A tryptophan, set in a helical stretch rich in nonpolar side chains, is the most distinctive residue of this site on the target, a predicted methyltransferase from Gammaproteobacteria. Every structure and effect described here comes from a computed model of the interface, not from measurement.

Target sequence: MSFYEDRIFPHVMEWGARPFRRSCAEVMAYAQGRVLEIGVGTGANLRNYPEAVTEVIGIEPSDAMLQIAHERLQQTKSAFRWELQQADARSLPFETASFDTVVAILVFCTIPDPERAAAEAFRALKPGGRLVFFEHVVSPDSGLARWQHRINPTWRKLACGCEINRDTRSLFERAGFRFENIKAWQHPKIVSIAASVIAGVGVRP

Starting minibinder: QPNLSISNLEDMAQLAIITFESVIRYEMRHPGGDGLSADEIREEIVADALREARKAGFDGYDAQHLREVYTEVFINN

The predicted pose of the binder on its target:
């Protein structure tokens, strides 16, 4: 991995996501019980968990990001029990129906073979369990979507694998989730090609 | 490991974002290319990033600092 990806990008990601902090906190308020957070990154979202959350298992493939997240949690007094581990979201090391909530914040844009990861998130949830999400997506505006497709190869390189043009709503539907709520909007104070987002709650029936 | 002259990781991250955005702006302005060499393209992006860095209050960094950032973000990545 490059010096940029290992040493610079974790901070780029955290700083670049600052405009989303309030919206991420709002959707994460739906989390409850035993939580799996896919793509915990540097742990920037761990402060958002509500009192209903009793345990958080965070997975992240990047050792560099996990080290930051681990240091953050050790310096913070958390009301929930936590564990961080390196794992691949496409093959979760957890039993079927183990979690009350799966949380995915700005991660399904980056996972290779996101269908496998969505299927694993579905499998790991109890029936009635919740997928809580906030994600970059392809714009519903065709002009902006064309620009997203055009820029995606450069974006992917600079954002260390993030693809700005994925249809993650349809991905979650194909995995079997039924939305309790979902919002889609052009988020303010972020570059237009990265401003198309979805957030909400999906349920494993 | 690159020998980067920027030692403040917060500044480095913000300058990387500025440079990231300048690369994106350049690509959007030149969707079919413009016939410039890789070095000429770098210098245009660096100049744009430096202007944006000045607007953001990063007065302590010069073109050579931004060139190092560009190299790490775009070339070595």
């Amino acid at each position: 991995m490059s010096f940029y990806e290992d040493r610079i990008f974790p901070h780029v990601m955290e700083w670049g996501a600052r405009p989303f902090r309030r919206s991420c906190a709002e959707v994460m308020a739906y989390a409850q019980g035993r939580v799996l957070e896919i793509g915990v990154g540097t742990g920037a979202n761990l402060r958002n968990y509500p009192e209903a959350v009793t345990e958080v298992i965070g997975i992240e493939p990047s050792d560099a990001m996990l080290q930051i997240a681990h240091e953050r949690l050790q310096q913070t007094k958390s009301a929930f029990r936590w564990e961080l581990q390196q794992a691949d979201a496409r093959s979760l090391p957890f039993e079927t129906a183990s979690f009350d909530t799966v949380v995915a914040i700005l991660v399904f844009c980056t996972i290779p073979d996101p269908e496998r990861a969505a299927a694993e998130a579905f499998r790991a949830l109890k029936p009635g369990g919740r997928l809580v999400f906030f994600e970059h997506v392809v714009s519903p505006d065709s002009g902006l979507a064309r620009w997203q497709h055009r820029i995606n190869p450069t974006w992917r390189k600079l954002a260390c694998g993030c693809e700005i043009n994925r249809d993650t709503r349809s991905l979650f539907e194909r995995a079997g989730f039924r939305f309790e709520n979902i919002k889609a909007w052009q988020h303010p104070k972020i570059v237009s090609i990265a401003a198309s987002v979805i957030a909400g709650v999906g349920v494993r029936p | 490991q690159p020998n980067l002259s920027i030692s403040n990781l917060e500044d480095m991250a913000q300058l990387a974002i500025i440079t990231f955005e300048s690369v994106i702006r350049y690509e959007m302005r030149h969707p079919g290319g413009d016939g410039l060499s890789a070095d000429e393209i770098r210098e245009e992006i660096v100049a744009d990033a430096l202007r944006e860095a000045r607007k953001a209050g990063f007065d302590g960094y010069d073109a050579q600092h931004l060139r190092e950032v560009y190299t790490e973000v775009f070339i070595n990545n």

That tryptophan is the target's W155. Each design makes substitutions in the template, the best version of the 77-residue binder so far.

## Design 1

Q: What does I24V, in the binder's first helix, do?

A: It is predicted to improve binding. Isoleucine rests against the target's I151, W155 and I193, while valine, one carbon smaller, keeps only I151. The smaller side chain may fit more easily, but the contacts alone do not explain the gain. V24 enters the template.

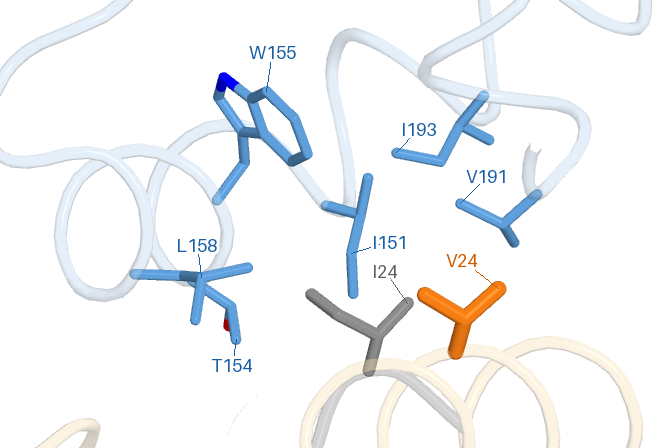
I24V is shown near I151, W155 and I193, with the old side chain gray, the new one orange and target residues blue. Each close-up shows one of several predicted models, with close polar atoms joined by dashes; only those that persist from model to model count as bonds in the text.

## Design 2

Q: How does the binder fare with F20D and V73I?

A: It comes out far behind in the prediction. In the template, F20 lies against the target's I151, T154, W155, L158 and I193, and V73, in the third helix, meets the target's Y4 and L158. The variant cannot be placed reliably. Burying a charged aspartate in that largely nonpolar patch is the likelier cause, though neither substitution is tested alone.

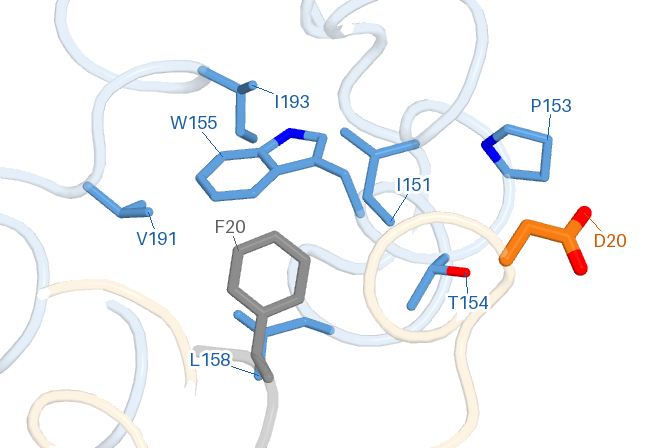
F20D is laid onto the template's pose, near the target's I151, W155 and L158.

## Design 3

Q: What follows from pairing Q1T with A16Y?

A: The pair is predicted to impair binding severely. At the binder's tip, either residue touches the target's F3. In the first helix, A16 only grazes the target's V12 and L158, whereas tyrosine reaches Y4 and I8, and the binder's N77 loses its contacts with the target's S2 and Y4. The ring may crowd a space suited to alanine, although Q1T could contribute.

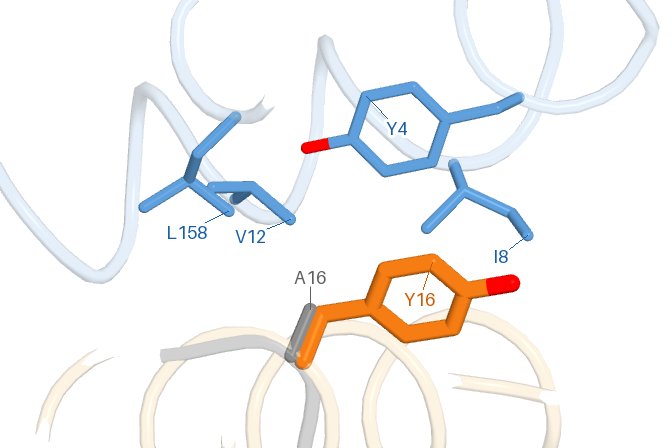
A16Y appears with the target's Y4, I8, V12 and L158.

## Design 4

Q: What is the effect of F74E, in the third helix?

A: Binding is predicted to diminish sharply. Phenylalanine sits against the target's T154 and L158, and with glutamate the model finds no dependable arrangement. Since this substitution stands alone, it suggests that the spot needs nonpolar cover, which a carboxylate cannot supply.

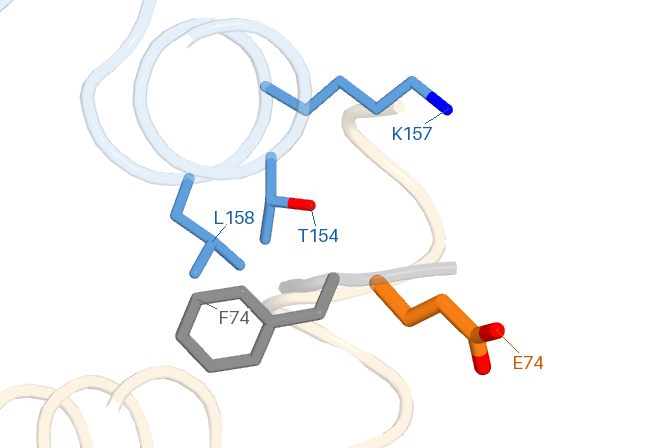
F74E is shown beside the target's T154, K157 and L158.

## Design 5

Q: How do F20L and F74P perform together?

A: They come out far behind in the prediction. Both aromatic rings that meet the target's T154 and L158 are gone, and the binder's placement becomes uncertain. Leucine may underfill the patch, and proline may distort the third helix, but their shares cannot be separated.

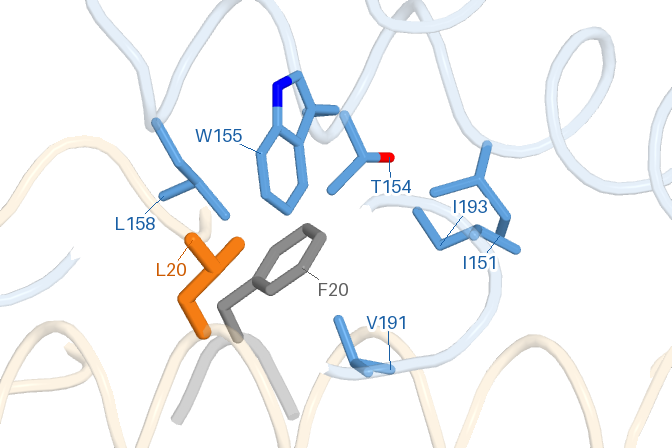
F20L is drawn with target residues including I151, W155 and L158.

## Design 6

Q: What happens with L9P and V23T, both in the first helix?

A: Predicted binding is about unchanged, so the template stays. Position 9 trades the target's R7 for H11, and threonine, shaped much like valine, keeps the contact with the target's T154. Proline is probably tolerated because it falls near the start of the helix.

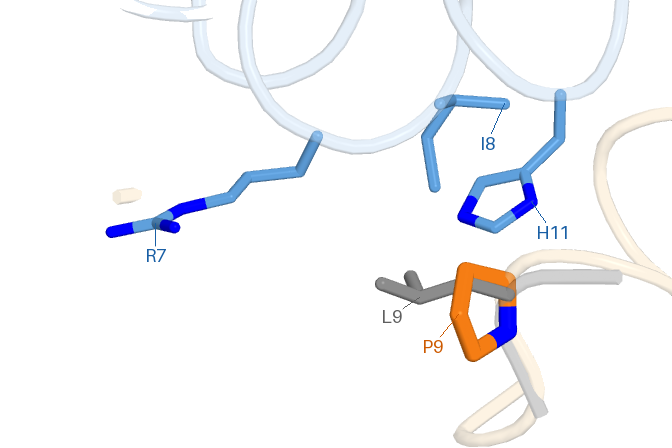
L9P appears alongside the target's R7, I8 and H11.

## Design 7

Q: Where does M12I, in the first helix, leave the binder?

A: It comes out ahead in the prediction. Both side chains lean on the target's I8. The binder's L9 replaces L4 against the target's F3, and the binder's N77 loses its hydrogen bond to the target's S2. A stiffer, branched side chain may seat this region better, though the contacts give no clear reason. I12 is carried forward.

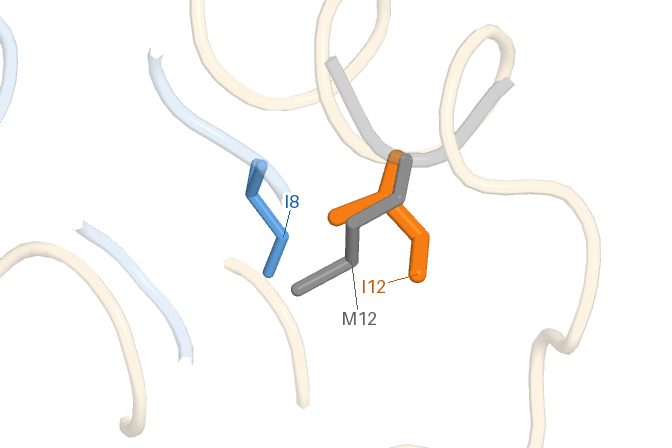
M12I is shown with the target's I8.

## Design 8

Q: What does V73E do in the third helix?

A: It is predicted to impair binding greatly. Valine touches the target's Y4 and L158, but glutamate keeps only Y4, and the binder's F20 parts from the target's I151 and I193. A charge here seems to unsettle the nonpolar packing, despite a new hydrogen bond from the binder's E27 to the target's T154.

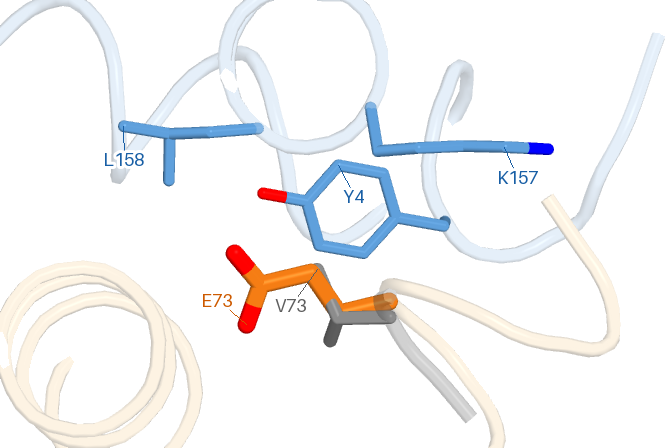
V73E is drawn beside the target's Y4, K157 and L158.

## Design 9

Q: How does a design with E27M and N77G compare?

A: It comes out behind in the prediction. Position 27, in the first helix, touches the target's I151 either way. At the binder's end, N77 rests on the target's Y4 and hydrogen bonds with K157, while glycine merely brushes K157. Losing that anchor is a plausible cause, though removing the charge at 27 may also matter.

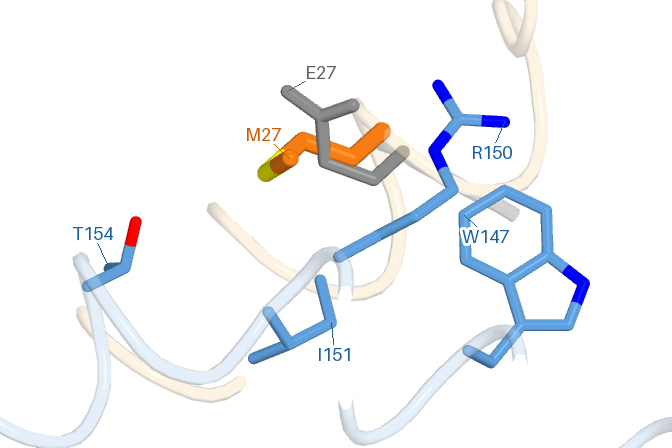
E27M appears with the target's W147, R150, I151 and T154.

## Design 10

Q: What comes of combining P2I and F74R?

A: The combination is predicted to diminish binding steeply. The template's P2, in the opening loop, touches the target's F3, and its F74 covers the target's T154 and L158. The variant has no trustworthy placement. Together with F74E, this suggests that neither charge suits position 74, although P2I is not isolated.

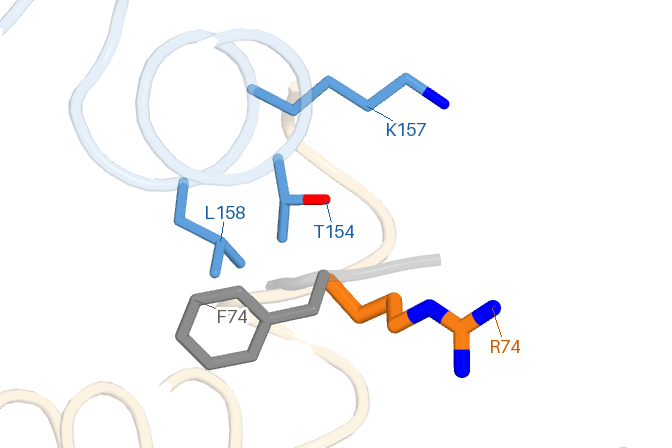
F74R is shown near the target's T154, K157 and L158.

## Design 11

Q: What do I12L and Q14R do in the first helix?

A: They come out about level in the prediction and are not kept. Leucine still meets the target's I8, and arginine lies against the target's W15 as glutamine does. The binder's L9 loses the target's F3, with no evident net cost.

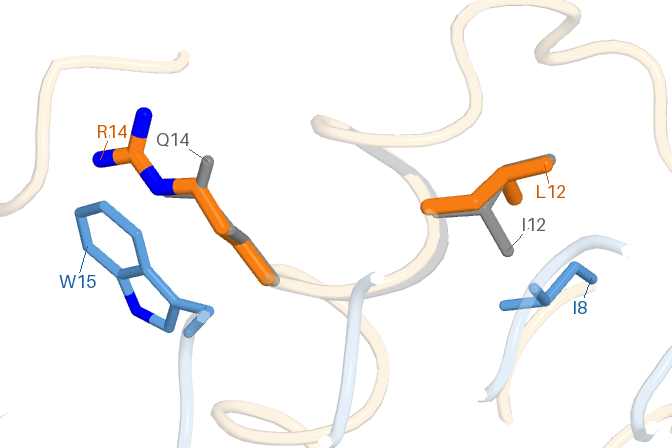
I12L and Q14R are drawn with the target's I8 and W15.

## Design 12

Q: How does the binder respond to S7K with V23I?

A: The pair is predicted to boost binding. Loop position 7 makes no lasting target contact before or after. V23 only skims the target's I151 and T154, while the longer isoleucine settles against T154. Fuller packing may explain the gain, but an indirect effect of lysine cannot be excluded. Both join the template.

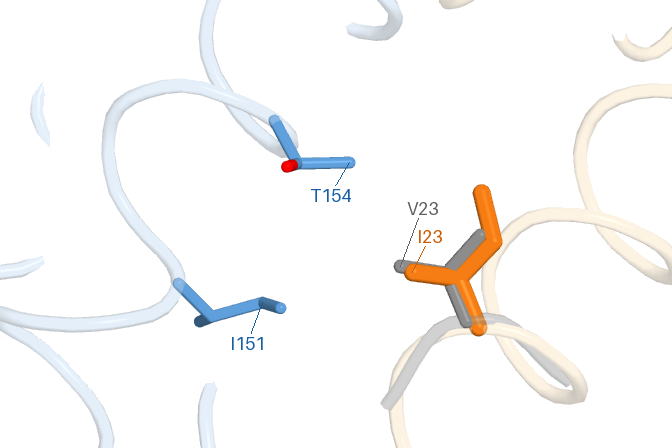
V23I appears beside the target's I151 and T154.

## Design 13

Q: What is the effect of P31Y, in the loop after the first helix?

A: This design falls far behind in the prediction. Proline rests on the target's W147, and its backbone hydrogen bonds to R150. Tyrosine touches both and also hydrogen bonds to R150, but the binder's E27 loses its salt bridge to that arginine, and the binder's V24 and L9 leave the target's V191 and F3, respectively. The large ring may displace a favorable arrangement that rigid proline supports.

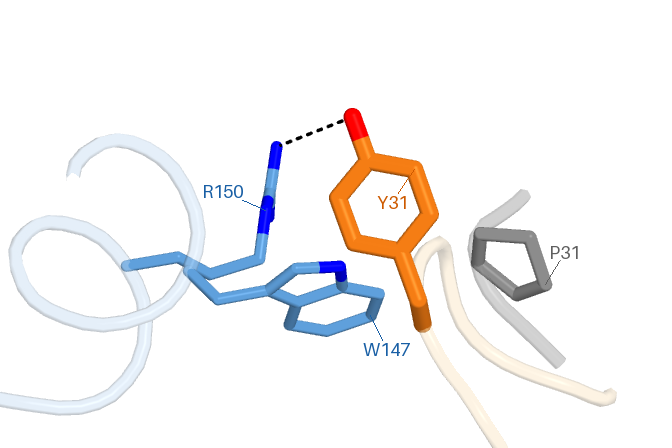
P31Y is shown with the target's W147 and R150.

## Design 14

Q: What happens when the first helix takes A13E and E21F?

A: They are predicted to impair binding heavily. A13 nestles against the target's H11 and V12, whereas E21 scarcely reaches the target's V191. The model cannot settle on a placement for the variant. A long, charged side chain in alanine's close quarters is the likelier problem, though E21F may share the blame.

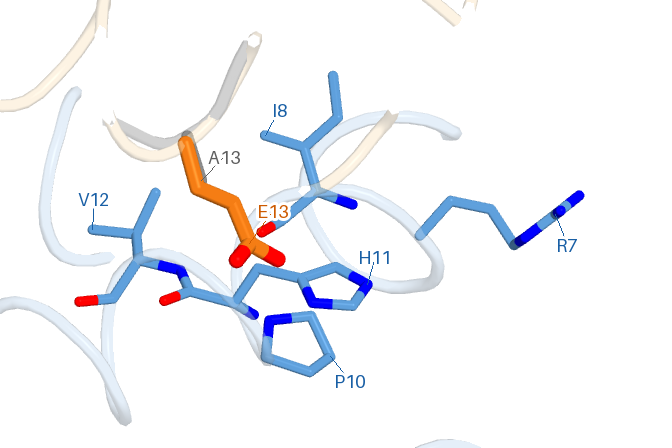
A13E is laid onto the template's pose, near the target's I8, H11 and V12.

## Design 15

Q: How do I75D and N77I, near the binder's end, fare?

A: They come out far behind in the prediction. Position 75 loses its backbone hydrogen bond to the target's K157. Isoleucine at 77 touches the target's K157 and L158 but gives up asparagine's hydrogen bonds and its contact with Y4. Farther off, the binder gains packing around the target's W155 and loses some at V12 and W15. The bonds to K157 may therefore help to orient the whole binder.

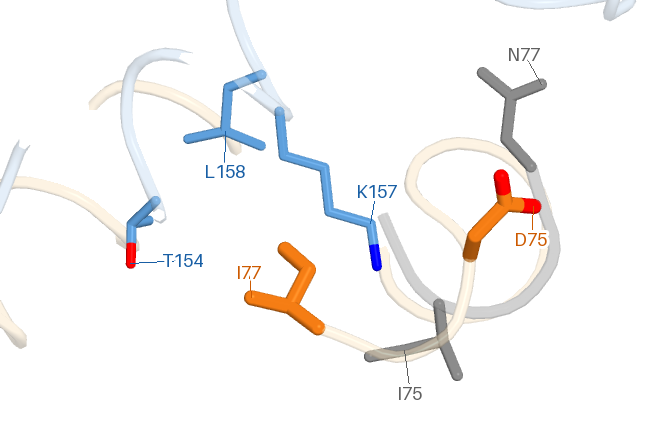
N77I and I75D appear near the target's T154, K157 and L158, with the template laid onto the new pose.

## Design 16

Q: What do E10D and E21N change in the first helix?

A: Predicted binding holds roughly steady, and the template is retained. E10 lies against the target's H11, while aspartate hydrogen bonds to H11 and W15 and also touches W15. Position 21 remains at the fringe of the target's V191. The new bonds may simply replace bonds to water.

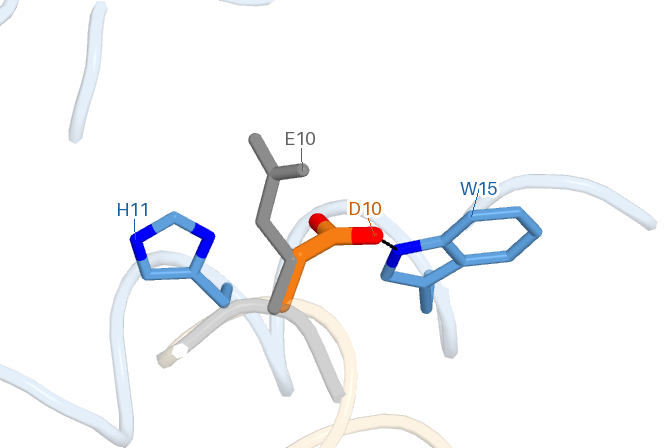
E10D is drawn with the target's H11 and W15.

## The overall best

Design 12, carrying S7K, M12I, V23I and I24V, ranks highest. It comes out far ahead of the start in the prediction, with a confidently modelled interface.

Final sequence: QPNLSIKNLEDIAQLAIITFESIVRYEMRHPGGDGLSADEIREEIVADALREARKAGFDGYDAQHLREVYTEVFINN

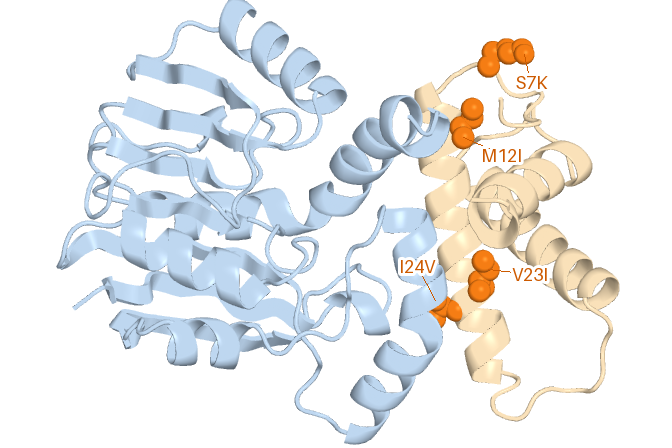
The whole final complex shows the target in pale blue, the binder in pale orange and the side chains that differ from the start as orange spheres.

## What this target wants

The predictions favor a nonpolar center, with the binder's F20 in the patch around the target's W155, its F74 over the target's T154 and L158, and its V73 against the target's Y4. Along the first helix they favor valine at 24, isoleucine or perhaps leucine at 12, and isoleucine at 23, tested only alongside K7. Small side chains appear to suit 13 and 16. The binder's I17 covers the target's V12 and W15 but is never varied.

At the edges, the models favor keeping the binder's E27 and P31 by the target's R150, and the binder's I75 and N77 hydrogen bonded to the target's K157. Binder positions 9, 10 and 14 look more permissive. The predictions argue against charge at 13, 20, 73 or 74, tyrosine at 16 or 31, and loss of the terminal hydrogen bonds. That evidence is firmest at 31, 73 and 74, where single substitutions isolate the effect.